# Editing a minibinder against a Halobacteriales cyclase

The surface that the binder covered on this Halobacteriales cyclase had two parts. One was a stretch of strand carrying charged side chains and accessible backbone. The other was a largely hydrophobic patch formed by a helix and nearby loops. All structures and binding effects described here were computed, and none were measured.

The target sequence, which may be one domain of the protein: MVTPETMVTIRLETHVDAPTERVFDLARSVDVRRTAAGSGVAPIAGAVAGLSEPGESTVWRVSLLGKRFELTTKVTAYSRPNHFRWTMTDGPMETFVHDHFFGFEDADDPEDGTVLRDVLTFETPLGPVGRVFDRAAEQRFTSILEERNAFVKRVAESDEWTQYVAE

The starting 79-residue minibinder: GKEFEVDSEEVKALLRELMKYFPSPRDAFEMMVFILKANGEPDSSIKKLLKDFFEENKEELKDAPDLSFEEIEKFIEEN

Each variant was built on the best design so far, called the baseline, and compared with it.

## Asp27 to Ala

For this binder, Asp27 to Ala was predicted to hinder binding severely. Asp27, in the binder's second helix, had rested against target Lys67 and hydrogen-bonded to the backbone of Arg68. With alanine, no reliable complex emerged. A methyl group offers neither a hydrogen-bond acceptor nor a negative charge, so the edit probably removed a polar anchor on the strand.

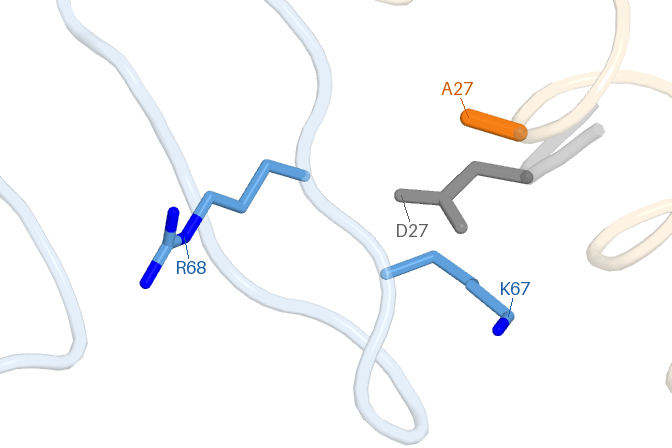
Asp27 to Ala near target Lys67 and Arg68, with the old side chain in gray, the new one in orange and target residues in blue. These views use one predicted model apiece and draw its polar contacts as dashes; the text goes by what most predictions agree on, which may be fewer bonds.

## Leu14 to Asn

Against the baseline, Leu14 to Asn was predicted to make a far poorer binder. Leu14, in the first helix, had packed against target Leu126 and Val129, and the variant could not be placed with confidence. Asparagine is close to leucine in size, but its amide needs hydrogen-bond partners that these hydrocarbon side chains cannot supply.

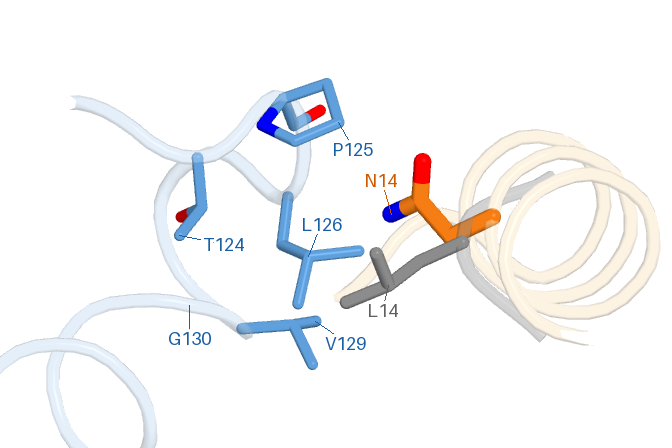
Leu14 to Asn near target Leu126 and Val129.

## Asp27 to Gln and Asn39 to Trp

With Asp27 to Gln and Asn39 to Trp, predicted affinity was badly compromised, and the binding geometry became uncertain. Glutamine lengthened the side chain at 27 and removed its charge beside target Lys67. Tryptophan added bulk at a second-helix position that had made no steady target contact. The alanine result made position 27 a suspect, but either edit could have contributed.

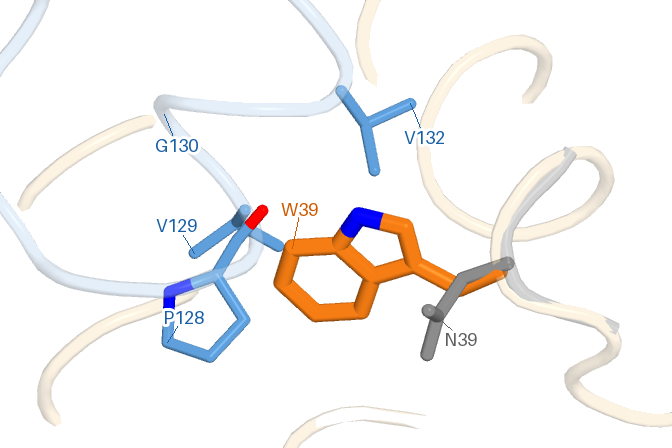
Asn39 to Trp near target Pro128, Val129 and Val132, with the variant laid onto the earlier design's pose.

## Phe22 to Leu

For Phe22 to Leu, the prediction was weaker binding than the baseline. From the loop between the first two helices, Phe22 had lain against target Lys67, Arg68 and Phe69. Leucine kept Lys67 and Phe69 but lost Arg68. Neighbouring contacts shifted: binder Leu18 reached Phe69, while binder Met31 lost Leu64 and Phe133. The smaller side chain probably filled the site less well than a flat ring.

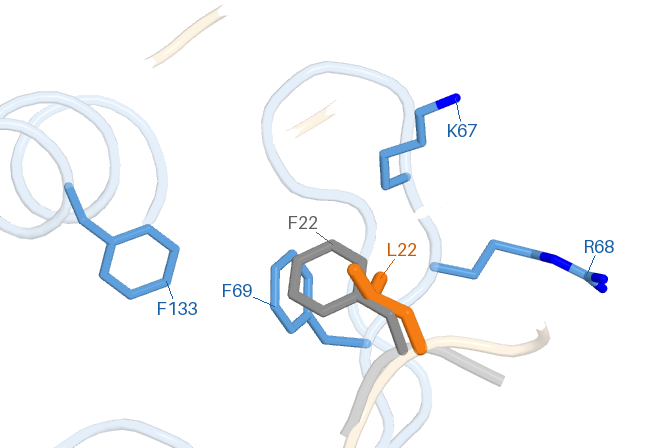
Phe22 to Leu near target Lys67, Arg68, Phe69 and Phe133.

## Tyr21 to Trp

Judged against the baseline, Tyr21 to Trp greatly diminished predicted binding. Tyr21, at the end of the first helix, had made a backbone-to-backbone hydrogen bond with target Glu70, hydrogen-bonded to Asp90 and packed along Asp90, Gly91 and Pro92. The variant yielded no trustworthy pose. Tryptophan is larger and lacks the hydroxyl, so it may have spoiled both the fit and the bond to Asp90.

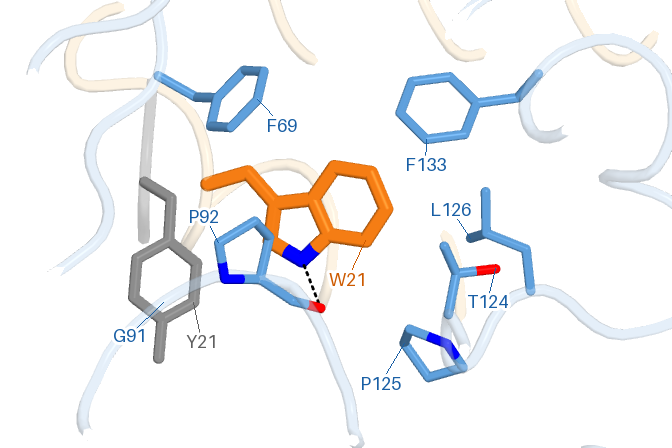
Tyr21 to Trp near target Phe69, Gly91 and Pro92.

## Phe34 to Met and Ile35 to His

For predicted binding, Phe34 to Met with Ile35 to His was very harmful. In the second helix, Phe34 had covered target Leu65, and Ile35 had nestled among Val129, Val132 and Phe133. The model no longer settled on a dependable arrangement. A polar imidazole seems ill suited to that hydrophobic cluster, although losing the ring at 34 may also have mattered.

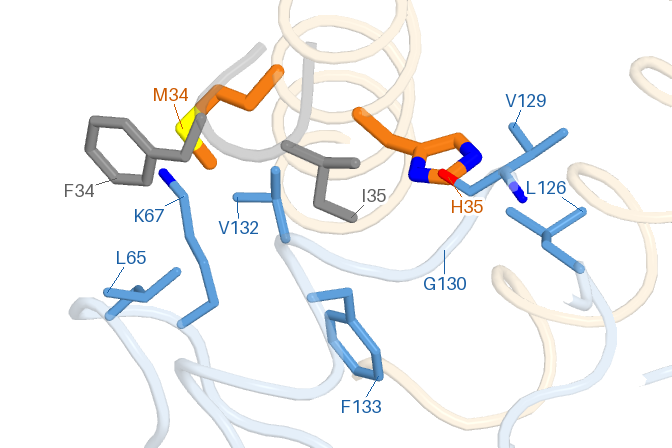
Phe34 to Met and Ile35 to His near target Leu65, Val129, Val132 and Phe133.

## Pro23 to Glu

For this binder, Pro23 to Glu was predicted to help binding. The loop proline had touched target Glu70. Glutamate instead packed against Arg68 and formed a backbone-to-backbone hydrogen bond with it. Proline has no backbone NH and restricts the chain, so replacing it plausibly let the loop pair with the strand, while placing an acid near the arginine. Elsewhere, binder Asn39 met Val132 and binder Phe4 left the target. Glu23 was carried forward.

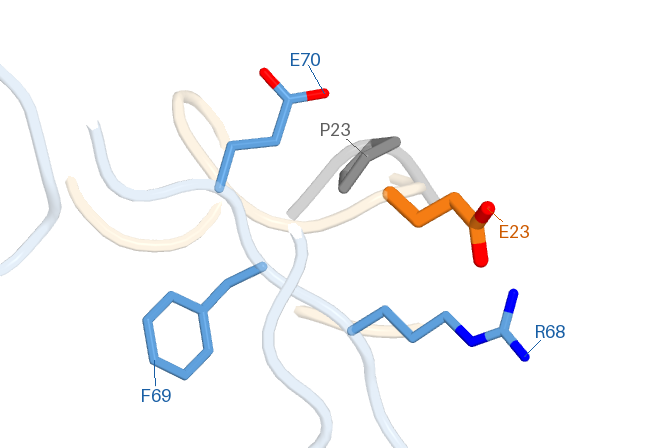
Pro23 to Glu near target Arg68, Phe69 and Glu70.

## Phe34 to Tyr and Glu55 to Asp

Against the baseline, Phe34 to Tyr with Glu55 to Asp was predicted to make a better binder. Tyrosine covered target Leu65 as phenylalanine had, and position 55, in the third helix, had no lasting target contact in either form. Binder Glu3 regained a salt bridge to Arg135, and binder Phe4 returned to Pro128 and Val132. Contacts at the edited positions did not explain the gain, and neither edit could be credited alone. Both entered the baseline.

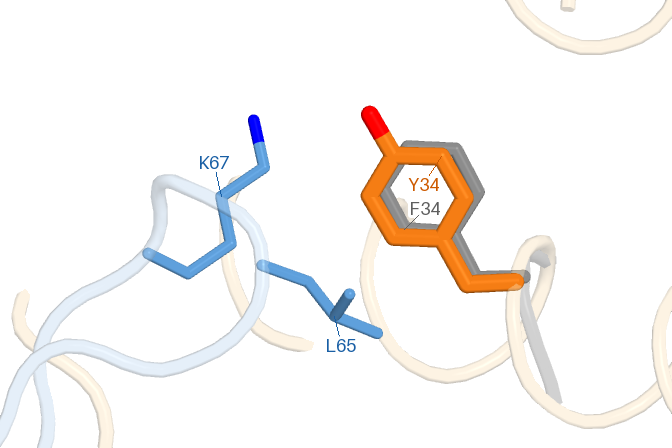
Phe34 to Tyr near target Leu65 and Lys67.

## Glu30 to Lys

With Glu30 to Lys, predicted affinity fell sharply. Glu30, in the second helix, had formed a salt bridge with target Lys67. The new lysine still touched Lys67, but that bridge disappeared, as did one that binder Asp27 had by then formed with the same residue. Reversing the charge probably turned attraction into repulsion, which new hydrophobic contacts at binder Met31 and Ile35 did not offset.

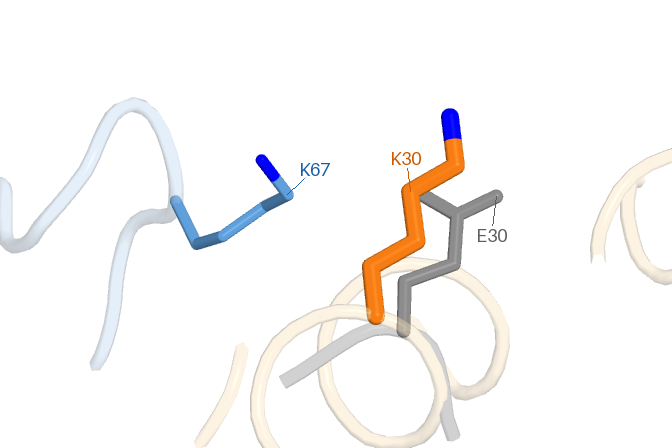
Glu30 to Lys near target Lys67.

## Ala13 to Tyr and Asp27 to Trp

For Ala13 to Tyr with Asp27 to Trp, the prediction was much weaker binding. In the first helix, tyrosine touched target Leu126 just as alanine had. Tryptophan lay against Lys67 and Arg68 but gave up the salt bridge to Lys67. The result fitted a need for aspartate at 27, though a cost from the bulkier residue at 13 could not be excluded.

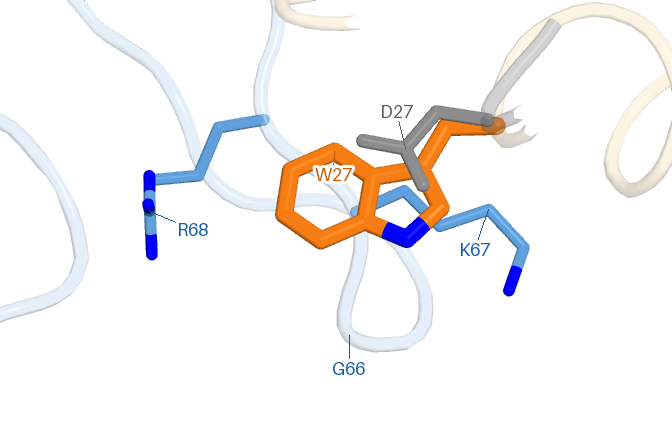
Asp27 to Trp near target Gly66, Lys67 and Arg68.

## Glu17 to Val and Ala38 to Glu

Judged against the baseline, Glu17 to Val with Ala38 to Glu improved predicted binding. Glu17, in the first helix, had lacked a steady partner, whereas valine packed on target Pro92, a natural match for a nonpolar side chain. Ala38, in the second helix, had only grazed Val132 and Arg135, and the longer glutamate rested on Val132. Binder Ile35 regained Val129, while binder Glu3 and Phe4 lost their contacts. Either edit might have supplied the benefit, and both were kept.

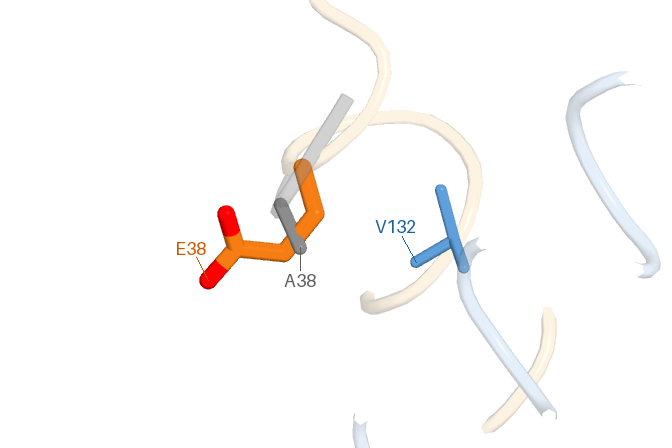
Ala38 to Glu near target Val132.

## Ile35 to Tyr

For predicted binding, Ile35 to Tyr was highly detrimental. Tyrosine retained target Val132 and Phe133 but lost Val129. In the binder's first helix, Glu10 and Ala13 parted from Leu126, and Val11 from Val129. The long, polar-tipped ring may have pushed that helix away from the hydrophobic patch.

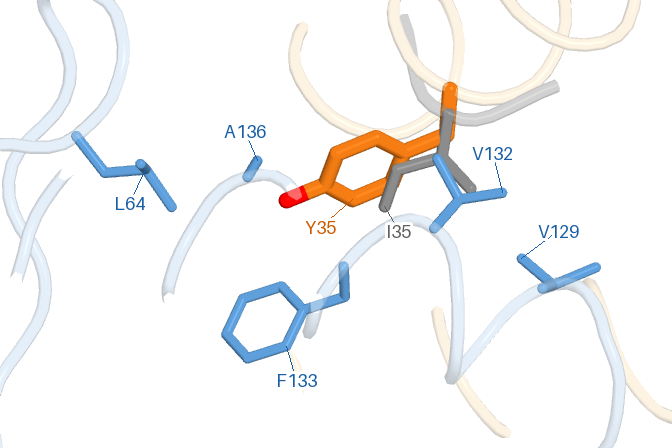
Ile35 to Tyr near target Val129, Val132 and Phe133.

## Leu18 to Tyr and Tyr34 to Met

For this binder, Leu18 to Tyr with Tyr34 to Met was predicted to hinder binding greatly. Position 18, in the first helix, still met target Phe133, and methionine kept Leu65 while adding Lys67. However, binder Glu10 and Ala13 lost Leu126. Extra bulk at 18 may have shifted the helix. Met34 had also appeared in an earlier unfavorable pair, but it was never tested alone.

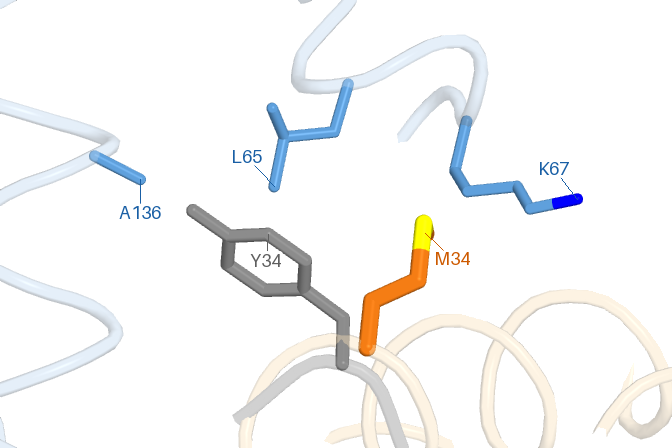
Tyr34 to Met near target Leu65, Lys67 and Ala136.

## Glu23 to Tyr

Against the baseline, Glu23 to Tyr was predicted to make a poorer binder. Tyrosine preserved the backbone hydrogen bond and packing with target Arg68, and it also reached Arg61. It could not keep the salt bridge to Arg68 that Glu23 made in this baseline, and binder Asp27 lost its bridge to Lys67. This suggested that the charge at 23 mattered beyond any benefit from backbone pairing.

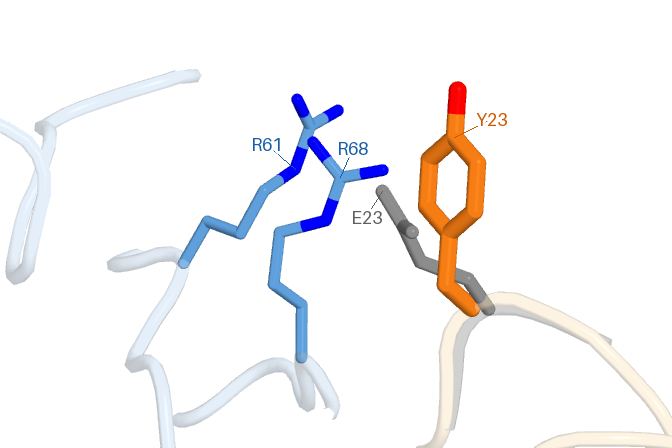
Glu23 to Tyr near target Arg61 and Arg68.

## Val11 to Thr and Phe22 to Tyr

With Val11 to Thr and Phe22 to Tyr, predicted affinity was severely compromised. Threonine, in the first helix, kept valine's contact with target Val129. Tyrosine stayed against Lys67, Arg68 and Phe69 but lost Phe133, which Phe22 had reached in this baseline. The bridge from binder Asp27 to Lys67 also broke. Each edit put a hydroxyl near hydrophobic surface, so either could have carried a cost for shedding water.

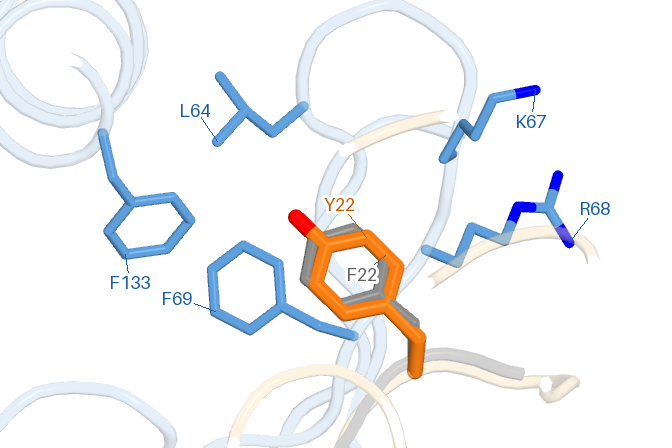
Phe22 to Tyr near target Lys67, Arg68, Phe69 and Phe133.

## The final design

The best design carried Glu17 to Val, Pro23 to Glu, Phe34 to Tyr, Ala38 to Glu and Glu55 to Asp. It was predicted to bind far better than the starting design, with a confidently modelled interface.

Its sequence: GKEFEVDSEEVKALLRVLMKYFESPRDAFEMMVYILKENGEPDSSIKKLLKDFFDENKEELKDAPDLSFEEIEKFIEEN

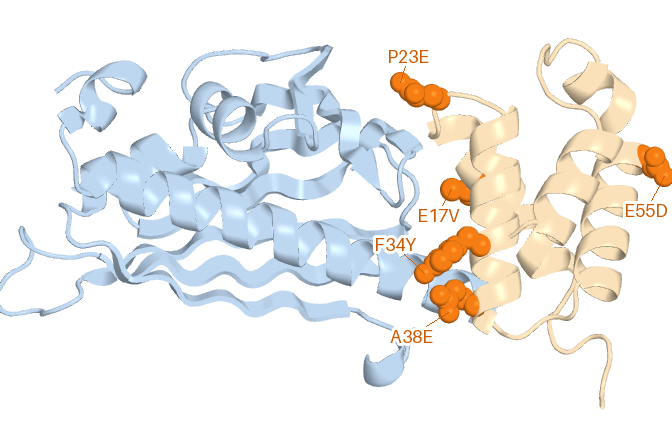
The final complex, with the target in pale blue, the binder in pale orange and side chains that differ from the start as orange spheres.

## What the predictions favored on this target

Along the strand, the predictions favored acidic binder residues: Asp27 and Glu30 beside target Lys67, and Glu23 pairing with Arg68 through both backbone and side chain. Next to these, they favored two particular rings, Tyr21 against target Asp90 to Pro92 and Phe22 against Lys67 to Phe69.

On the patch formed by target Leu126, Val129, Val132 and Phe133, they favored aliphatic side chains of moderate size, most clearly binder Leu14 and Ile35, with weaker evidence for Val11 and Leu18. Binder Val17, Tyr34 and Glu38 suited the margins, although each arrived with a second edit.

The changes to avoid were removing or reversing the negative charges facing the strand, putting polar or bulky groups into the hydrophobic patch, and resizing the rings at 21 and 22.